Side-chain replacements in a minibinder against a desulfoferrodoxin domain protein

A glutamate stood out among the nonpolar residues of one strand of the target, a desulfoferrodoxin ferrous iron-binding domain-containing protein from a Lentisphaerota bacterium. The starting design, a 64-residue minibinder, paired its first strand with this one. All structures, and all verdicts on whether binding rose, fell or held, were computed rather than measured.

Target sequence: MKNHVRELYKCPKCNLAVEIASACGCEEPCMRCCGEKLVPVKANTVDAALEKHVPHVERVDDKLIVQIGSEPHPMTGAHHIVWIEVVGGAWSLRKYLTEDEKPCGEFKLCCSCKEKVKVRAYCNLHGLWEKEI

Starting binder sequence: GRRYRVTVPPLPKAEVKSLADILKALRARGYAPIAEFLEELGGNFRPVVNEQGTVSIIEVEVEN

The predicted pose of the binder on its target:
């Protein structure tokens, strides 16, 4: 049984993407668009440039300095990183981005502890990308 | 309730002050399927406005 919170689903025919922010059930989401069931978006599975999509992260004391890709991702209206998120055990921090911004974020954690966190990014064309640190 | 974050093409905040505005803006830009999804989903809509005055995320809360 699985909590669907933070899962992403997309239309296989158009660019619609939906994230589950909260839900009351353990059943699979059954949303539809364009006459099709939405399909799960799995991180790191789209055949696209890894160097521009996998988060590049440096931890400095209680801060994470994040750039989406080791080479900065494009940030145009048609093609950009929509958000960057840092997910801890019981918390998350998210920065929403749009065109003409840098594909970057600084995230101040609550302490300098070395808790493992997941850094996620969503590209409007190339889906979900993540890295654990 | 159930809550969702729906990714939309970037829209100016001036065009997203109501559900009717959002649907009109999407249809005018050729995104009728997204407009139909939001209309069918229903619920209470809250645009997430970034510092540049655009919206790429619509939060939706659906009551059960």
């Amino acid at each position: 049984m699985k909590n669907h919170v933070r899962e992403l689903y997309k239309c296989p025919k158009c660019n619609l993407a939906v994230e589950i922010a909260s839900a009351c059930g353990c059943e699979e989401p059954c949303m539809r668009c364009c006459g099709e069931k939405l399909v799960p978006v799995k991180a790191n599975t789209v055949d696209a440039a890894l160097e521009k999509h996998v988060p590049h992260v440096e931890r400095v004391d209680d801060k994470l300095i994040v750039q989406i890709g080791s080479e900065p991702h494009p940030m145009t209206g048609a093609h950009h990183i929509v958000w960057i998120e840092v997910v801890g055990g019981a918390w998350s921090l998210r920065k929403y981005l749009t065109e003409d911004e840098k594909p970057c974020g600084e995230f101040k954690l609550c302490c300098s502890c070395k808790e493992k966190v997941k850094v996620r990014a969503y590209c409007n064309l190339h889906g979900l990308w993540e890295k654990e640190i | 309730g159930r809550r969702y974050r729906v990714t939309v093409p970037p829209l100016p905040k001036a065009e997203v002050k109501s559900l009717a505005d959002i649907l009109k803006a999407l249809r005018a830009r050729g995104y009728a399927p997204i407009a139909e999804f939001l209309e069918e989903l229903g619920g209470n809509f809250r645009p997430v406005v970034n510092e540049q005055g655009t919206v790429s995320i619509i939060e939706v809360e659906v009551e059960n």

Each variant was made from the best design so far, the incumbent, and compared with it. The first had isoleucine in place of Thr7, a first-strand residue that shared a backbone hydrogen bond with target Ala17 and touched target Val82. It was predicted to outperform the starting design and became the incumbent. Isoleucine kept those contacts and added packing against target Ala17 and Tyr122, suggesting a modest hydrophobic benefit in this background.

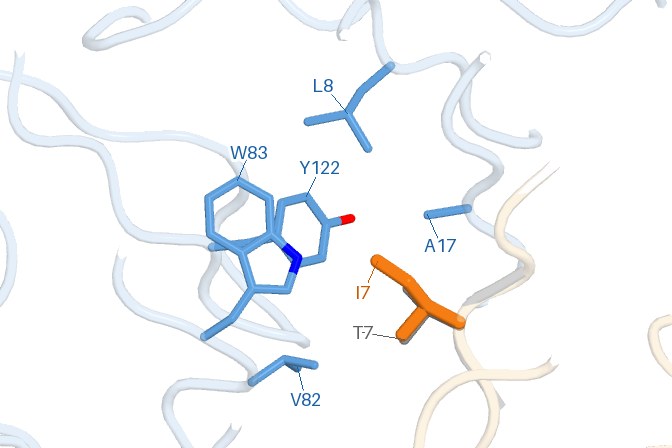
Isoleucine (orange) in place of Thr7 (gray), with target Leu8, Ala17, Val82, Trp83 and Tyr122 (blue). Throughout, dashed lines are the polar contacts of just the one model drawn; the discussion ignores those that don't recur across predictions.

The next variant combined histidine in place of Pro33, which met target Cys14 and Cys34 from the second helix, with valine in place of Ile57, which met target Val82 and Tyr96 from the third strand. Predicted binding was stronger, and both replacements were kept. Histidine touched the same cysteines, valine retained only Tyr96, and binder Asn50 also reached that tyrosine. This comparison alone could not apportion the gain.

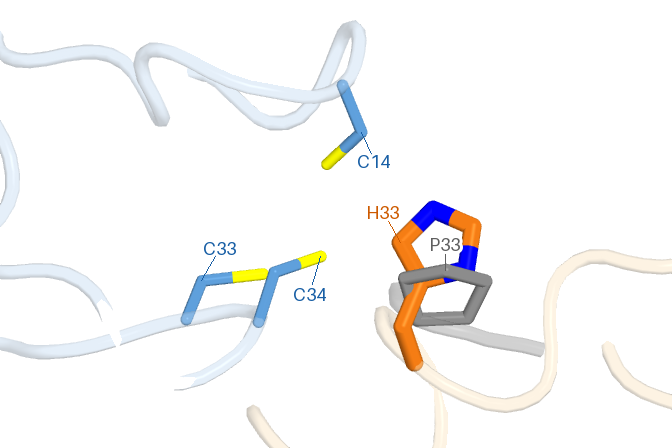
Histidine in place of Pro33, with target Cys14, Cys33 and Cys34.

Alanine in place of Glu63, a loop residue with no lasting target contact, produced no net change in computed binding and was not retained. Alanine made no contact either, and a like-charge approach between binder Glu51 and target Glu101 disappeared without evident benefit.

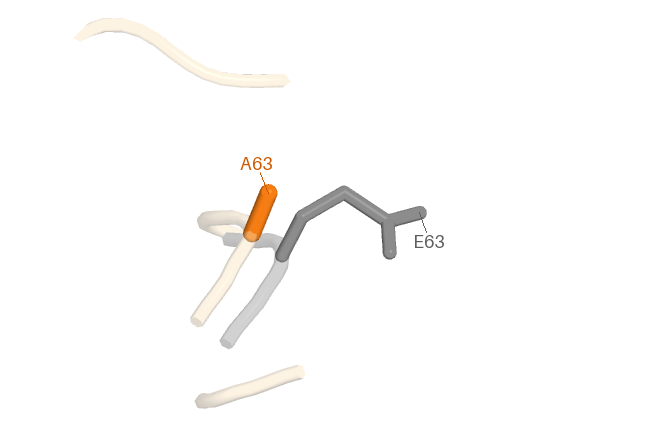
Alanine in place of binder Glu63.

With glutamate in place of Ala20, off the interface in the first helix, modelled association was on par with the incumbent, which stayed. The added charge found no partner on the target.

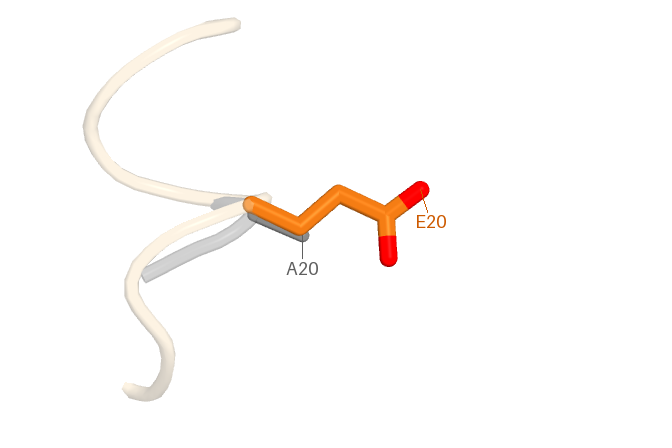
Glutamate in place of binder Ala20.

Isoleucine was then put in place of Phe37, whose ring reached from the second helix to target Leu16, Val18, Met31 and Leu38. This sharply lowered predicted affinity, and phenylalanine was kept. Isoleucine touched only target Cys33. The shorter, branched side chain probably could not span the nonpolar patch that the flat ring had covered, so hydrophobicity alone seemed insufficient.

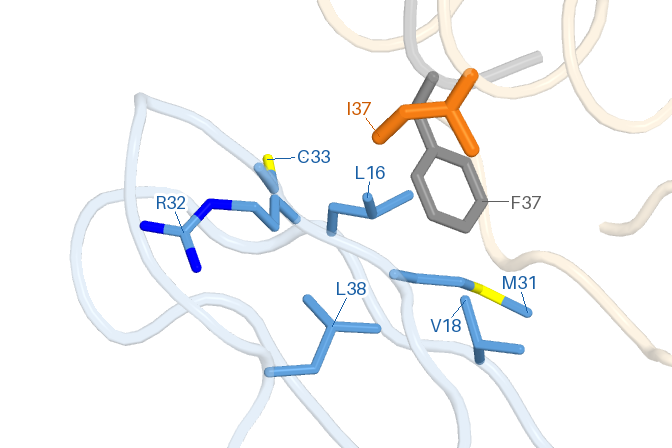
Isoleucine in place of Phe37, with target Leu16, Val18, Met31, Cys33 and Leu38.

A variant with proline back in place of His33, which lay against target Cys14 and Cys34, was predicted to match the incumbent, so histidine remained. Proline touched the same cysteines. Because this variant still carried Val57, the earlier paired gain appeared to come from the valine, perhaps because a smaller side chain let the binder settle against target Tyr96.

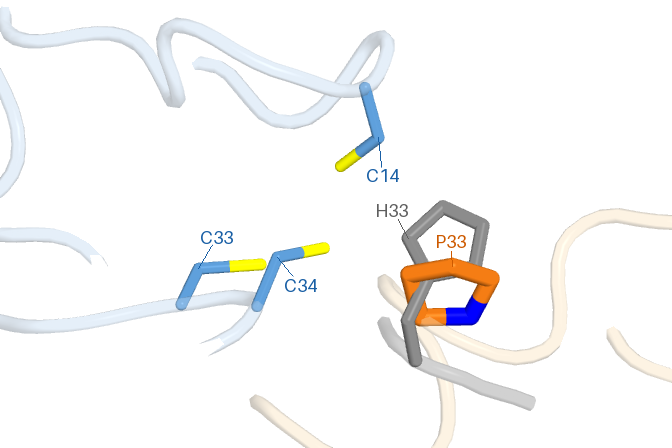
Proline in place of His33, with target Cys14, Cys33 and Cys34.

With glutamine in place of His33, beside the same cysteines, computed binding was unchanged and the incumbent stood. Glutamine kept those contacts and added target Cys33. This surface apparently accepted several quite different side chains.

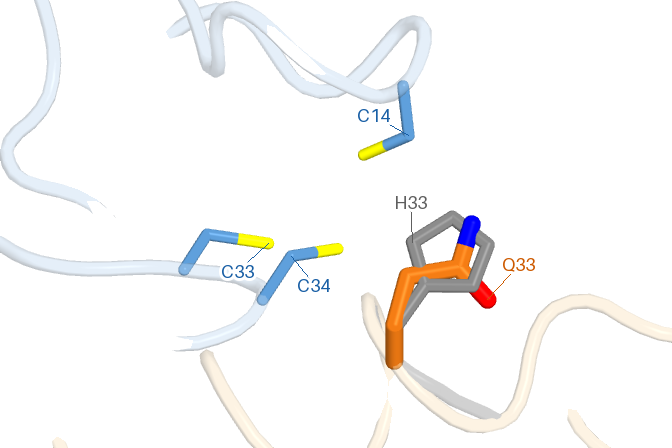
Glutamine in place of His33, with target Cys14, Cys33 and Cys34.

Threonine in place of Ile34, a second-helix residue resting on target Leu16, produced a gain in predicted binding and was carried forward. Threonine still touched Leu16, while target Asn15 gained a hydrogen bond to the backbone of binder Gly30 and contact with binder Tyr31. Farther off, binder Thr54 settled against target Thr98, binder Tyr4 left target Ile20, and binder Glu51 moved away from target Glu101. The smaller, more polar residue may have let the preceding loop approach the target.

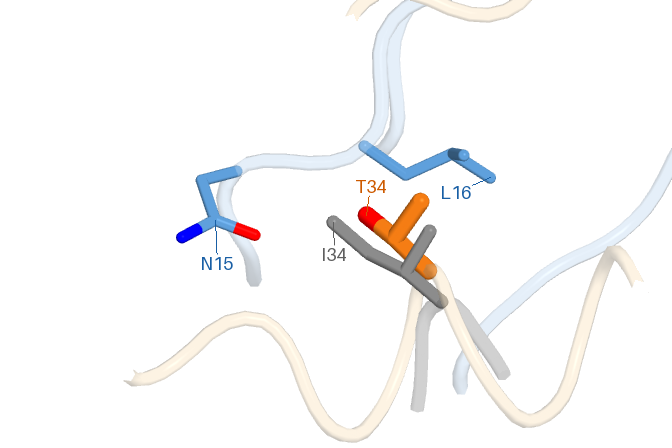
Threonine in place of Ile34, with target Asn15 and Leu16.

For the variant with phenylalanine in place of Val49, a loop residue that did not engage the target, predicted association was level with the new incumbent, and valine stayed. The ring found nothing on the target to rest against, and binder Thr54 lost its packing with target Thr98 at no apparent cost.

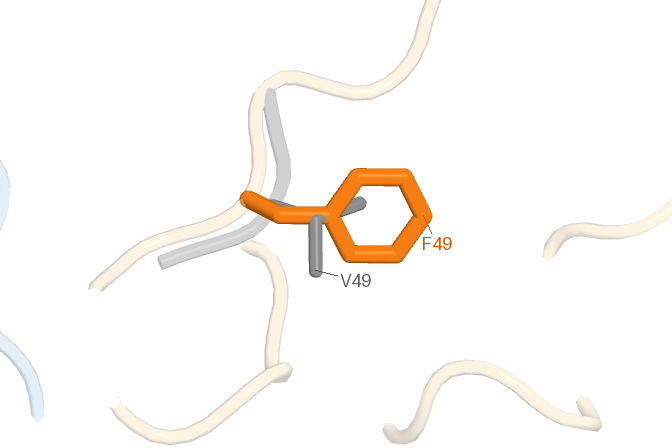
Phenylalanine in place of binder Val49.

Introducing arginine in place of Lys24, clear of the target in the first helix, preserved computed affinity and was not adopted. Arginine kept the positive charge and likewise stayed out of the interface.

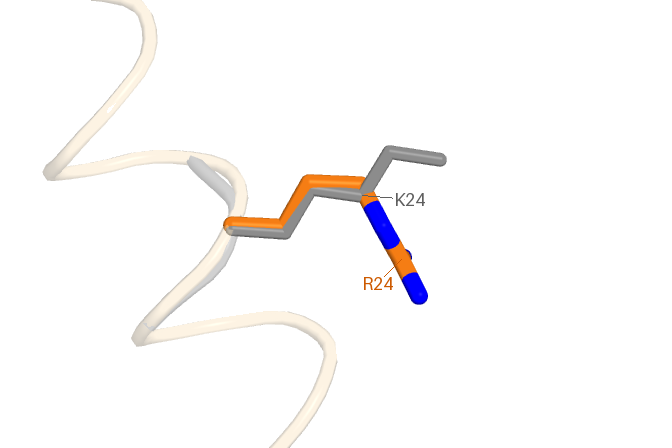
Arginine in place of binder Lys24.

Another variant paired asparagine in place of Arg3 with leucine in place of His33. The arginine had packed and formed backbone hydrogen bonds with target Ala21 and Ser22, and the histidine had touched target Cys14 and Cys34. The variant was predicted to fall far short of the incumbent and was discarded. Asparagine still hydrogen-bonded to Ala21 and Ser22, but leucine lay on target Leu16 instead of the cysteines. Binder Thr34 lost Leu16, binder Gly30 lost target Asn15, and binder Val6 lost target Val18. Leucine may have shifted the helix, although neither replacement was tested alone.

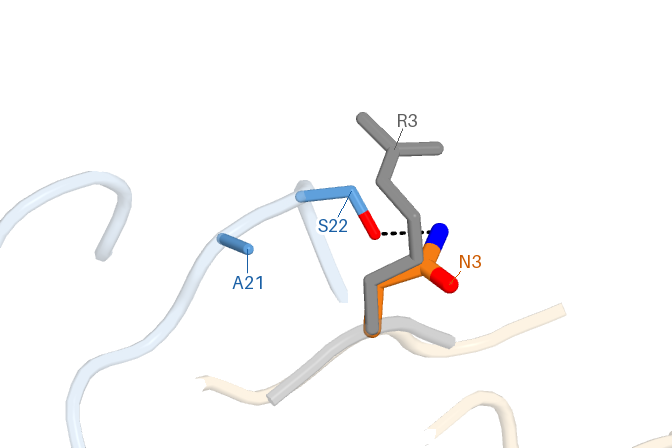
Asparagine in place of Arg3, with target Ala21 and Ser22.

With serine in place of Ala14, in a loop outside the interface, modelled binding was the same and alanine remained. The new hydroxyl formed no lasting bond with the target.

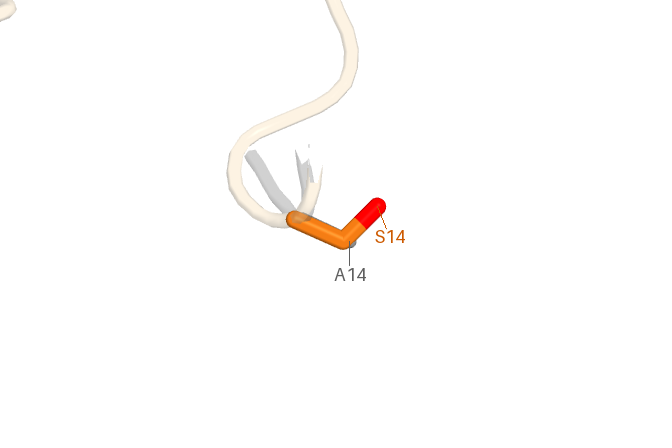
Serine in place of binder Ala14.

Alanine in place of Phe45, a second-strand residue without a target partner, produced no net change in predicted binding and was set aside. Alanine also lacked a partner. Unlike Phe37, this ring had covered no target surface, which probably explained the tolerance.

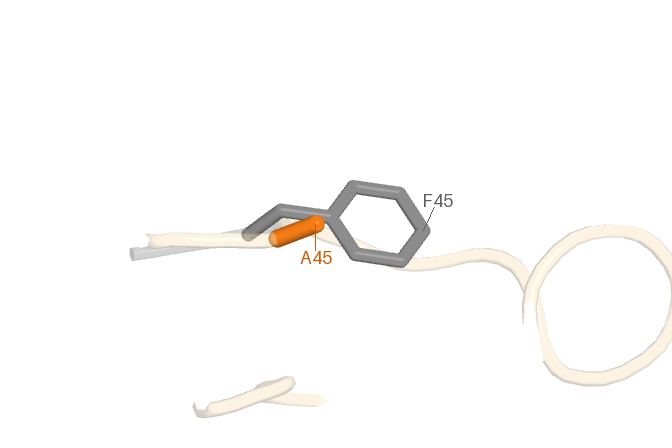
Alanine in place of binder Phe45.

For the binder carrying alanine in place of Asp21, another first-helix residue free of the target, computed association was comparable to the incumbent, which was retained. Removing the charge created no contact.

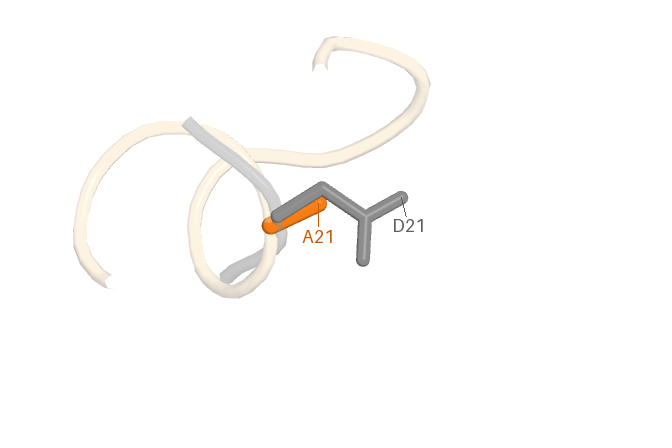
Alanine in place of binder Asp21.

Introducing arginine in place of Gln52, a loop residue touching target Thr98 and Glu101, left predicted affinity about where it was, and glutamine stayed. Arginine touched the same residues but formed no salt bridge with Glu101, so a nearby opposite charge seemed insufficient to help.

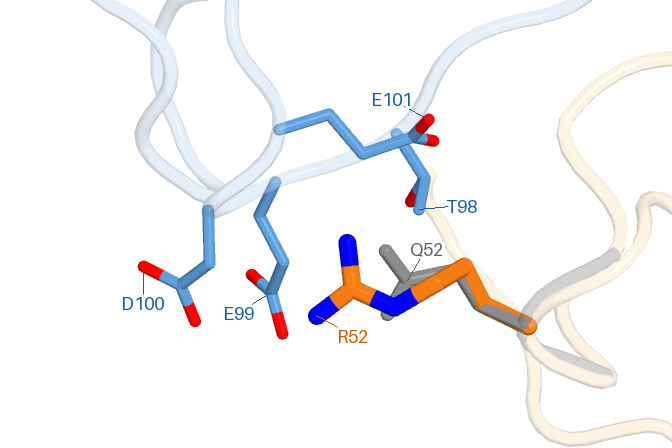
Arginine in place of Gln52, with target Thr98, Glu99, Asp100 and Glu101.

Proline in place of Arg3, the partner of target Ala21 and Ser22, was combined with alanine in place of Val57, which leaned on target Tyr96. This variant was predicted to underperform the incumbent by a wide margin and was dropped. Proline kept the backbone bond to Ala21 but lost the one to Ser22, and alanine still reached Tyr96. Binder Arg5 and Val6 lost packing with target Glu19 and Val18, while binder Arg2, Tyr4 and Pro10 picked up contacts. Proline, with its constrained backbone and missing amide hydrogen, may have distorted the strand, or alanine may have been too small; the effects were not separated.

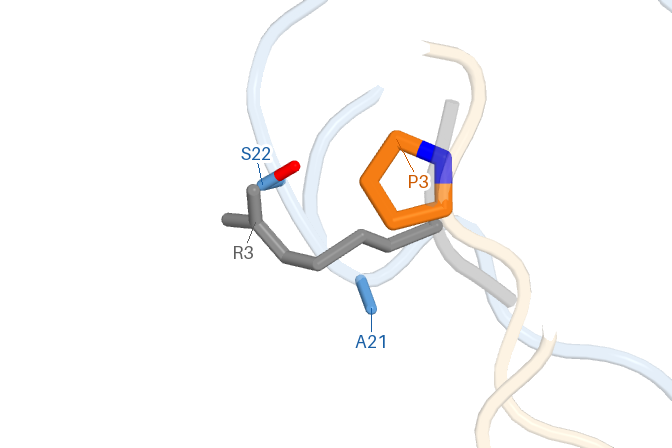
Proline in place of Arg3, with target Ala21 and Ser22.

Threonine was restored in place of Ile7, which contacted target Ala17, Val82 and Tyr122. Predicted binding was about the same, and isoleucine remained. Threonine kept the backbone bond and Val82 but gave up the other packing. The earlier advantage of isoleucine thus seemed to depend on the rest of the binder, for reasons the contacts did not reveal.

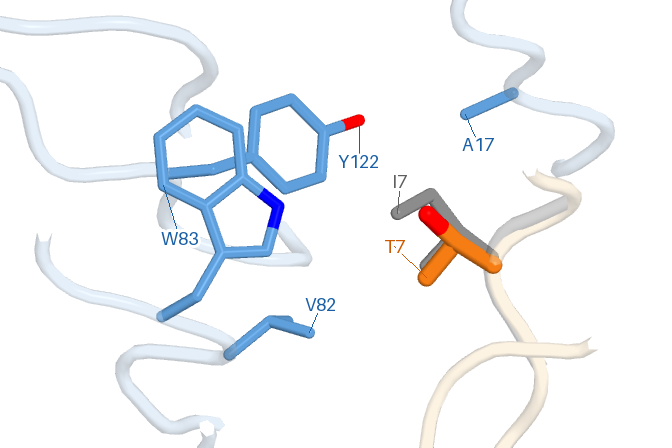
Threonine in place of Ile7, with target Ala17, Val82, Trp83 and Tyr122.

Phenylalanine in place of Tyr4, a first-strand residue lying on target Val18 and Met31, produced no net change in computed binding and was not kept. The ring held the same contacts, implying that the hydroxyl contributed little.

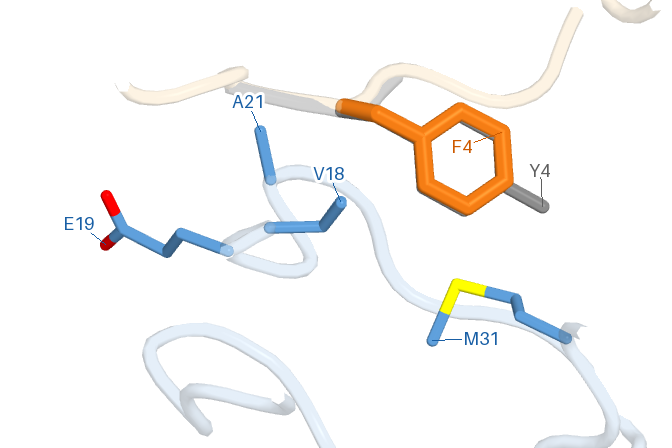
Phenylalanine in place of Tyr4, with target Val18, Glu19, Ala21 and Met31.

The best design overall carried Ile7, His33, Thr34 and Val57. It was predicted to bind far better than the starting design, and its interface was modelled with confidence.

Final binder sequence: GRRYRVIVPPLPKAEVKSLADILKALRARGYAHTAEFLEELGGNFRPVVNEQGTVSVIEVEVEN

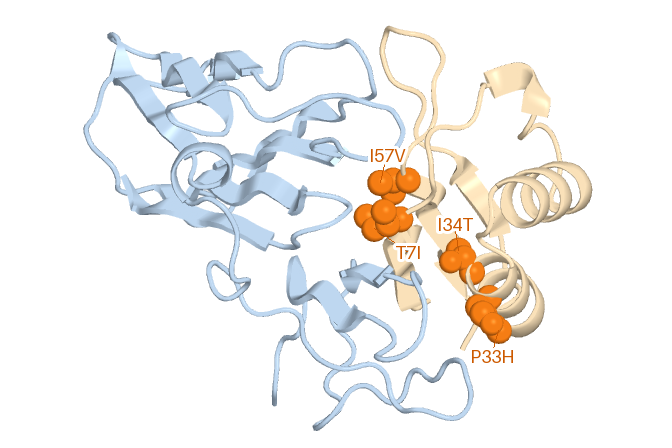
The final complex, with the target pale blue, the binder pale orange and the replaced side chains as orange spheres.

The predictions favored a binder whose residues 3, 5 and 7 paired through the backbone with target Ala21, Glu19 and Ala17, with Arg5 also forming a salt bridge to that glutamate. Aromatic rings covered the adjoining nonpolar patch: binder Phe37 lay on target Leu16, Val18 and Met31, and either tyrosine or phenylalanine served at position 4. Smaller branched residues were preferred to isoleucine at binder position 34, where threonine faced target Leu16, and apparently at 57, where valine faced target Tyr96. Isoleucine was at least as good as threonine at position 7, and position 33 accepted histidine, proline or glutamine.

The predictions argued against isoleucine at binder position 37, against Asn3 together with Leu33, and against Pro3 together with Ala57. They offered no reward for arginine at position 52 or for any of the replacements tried outside the interface.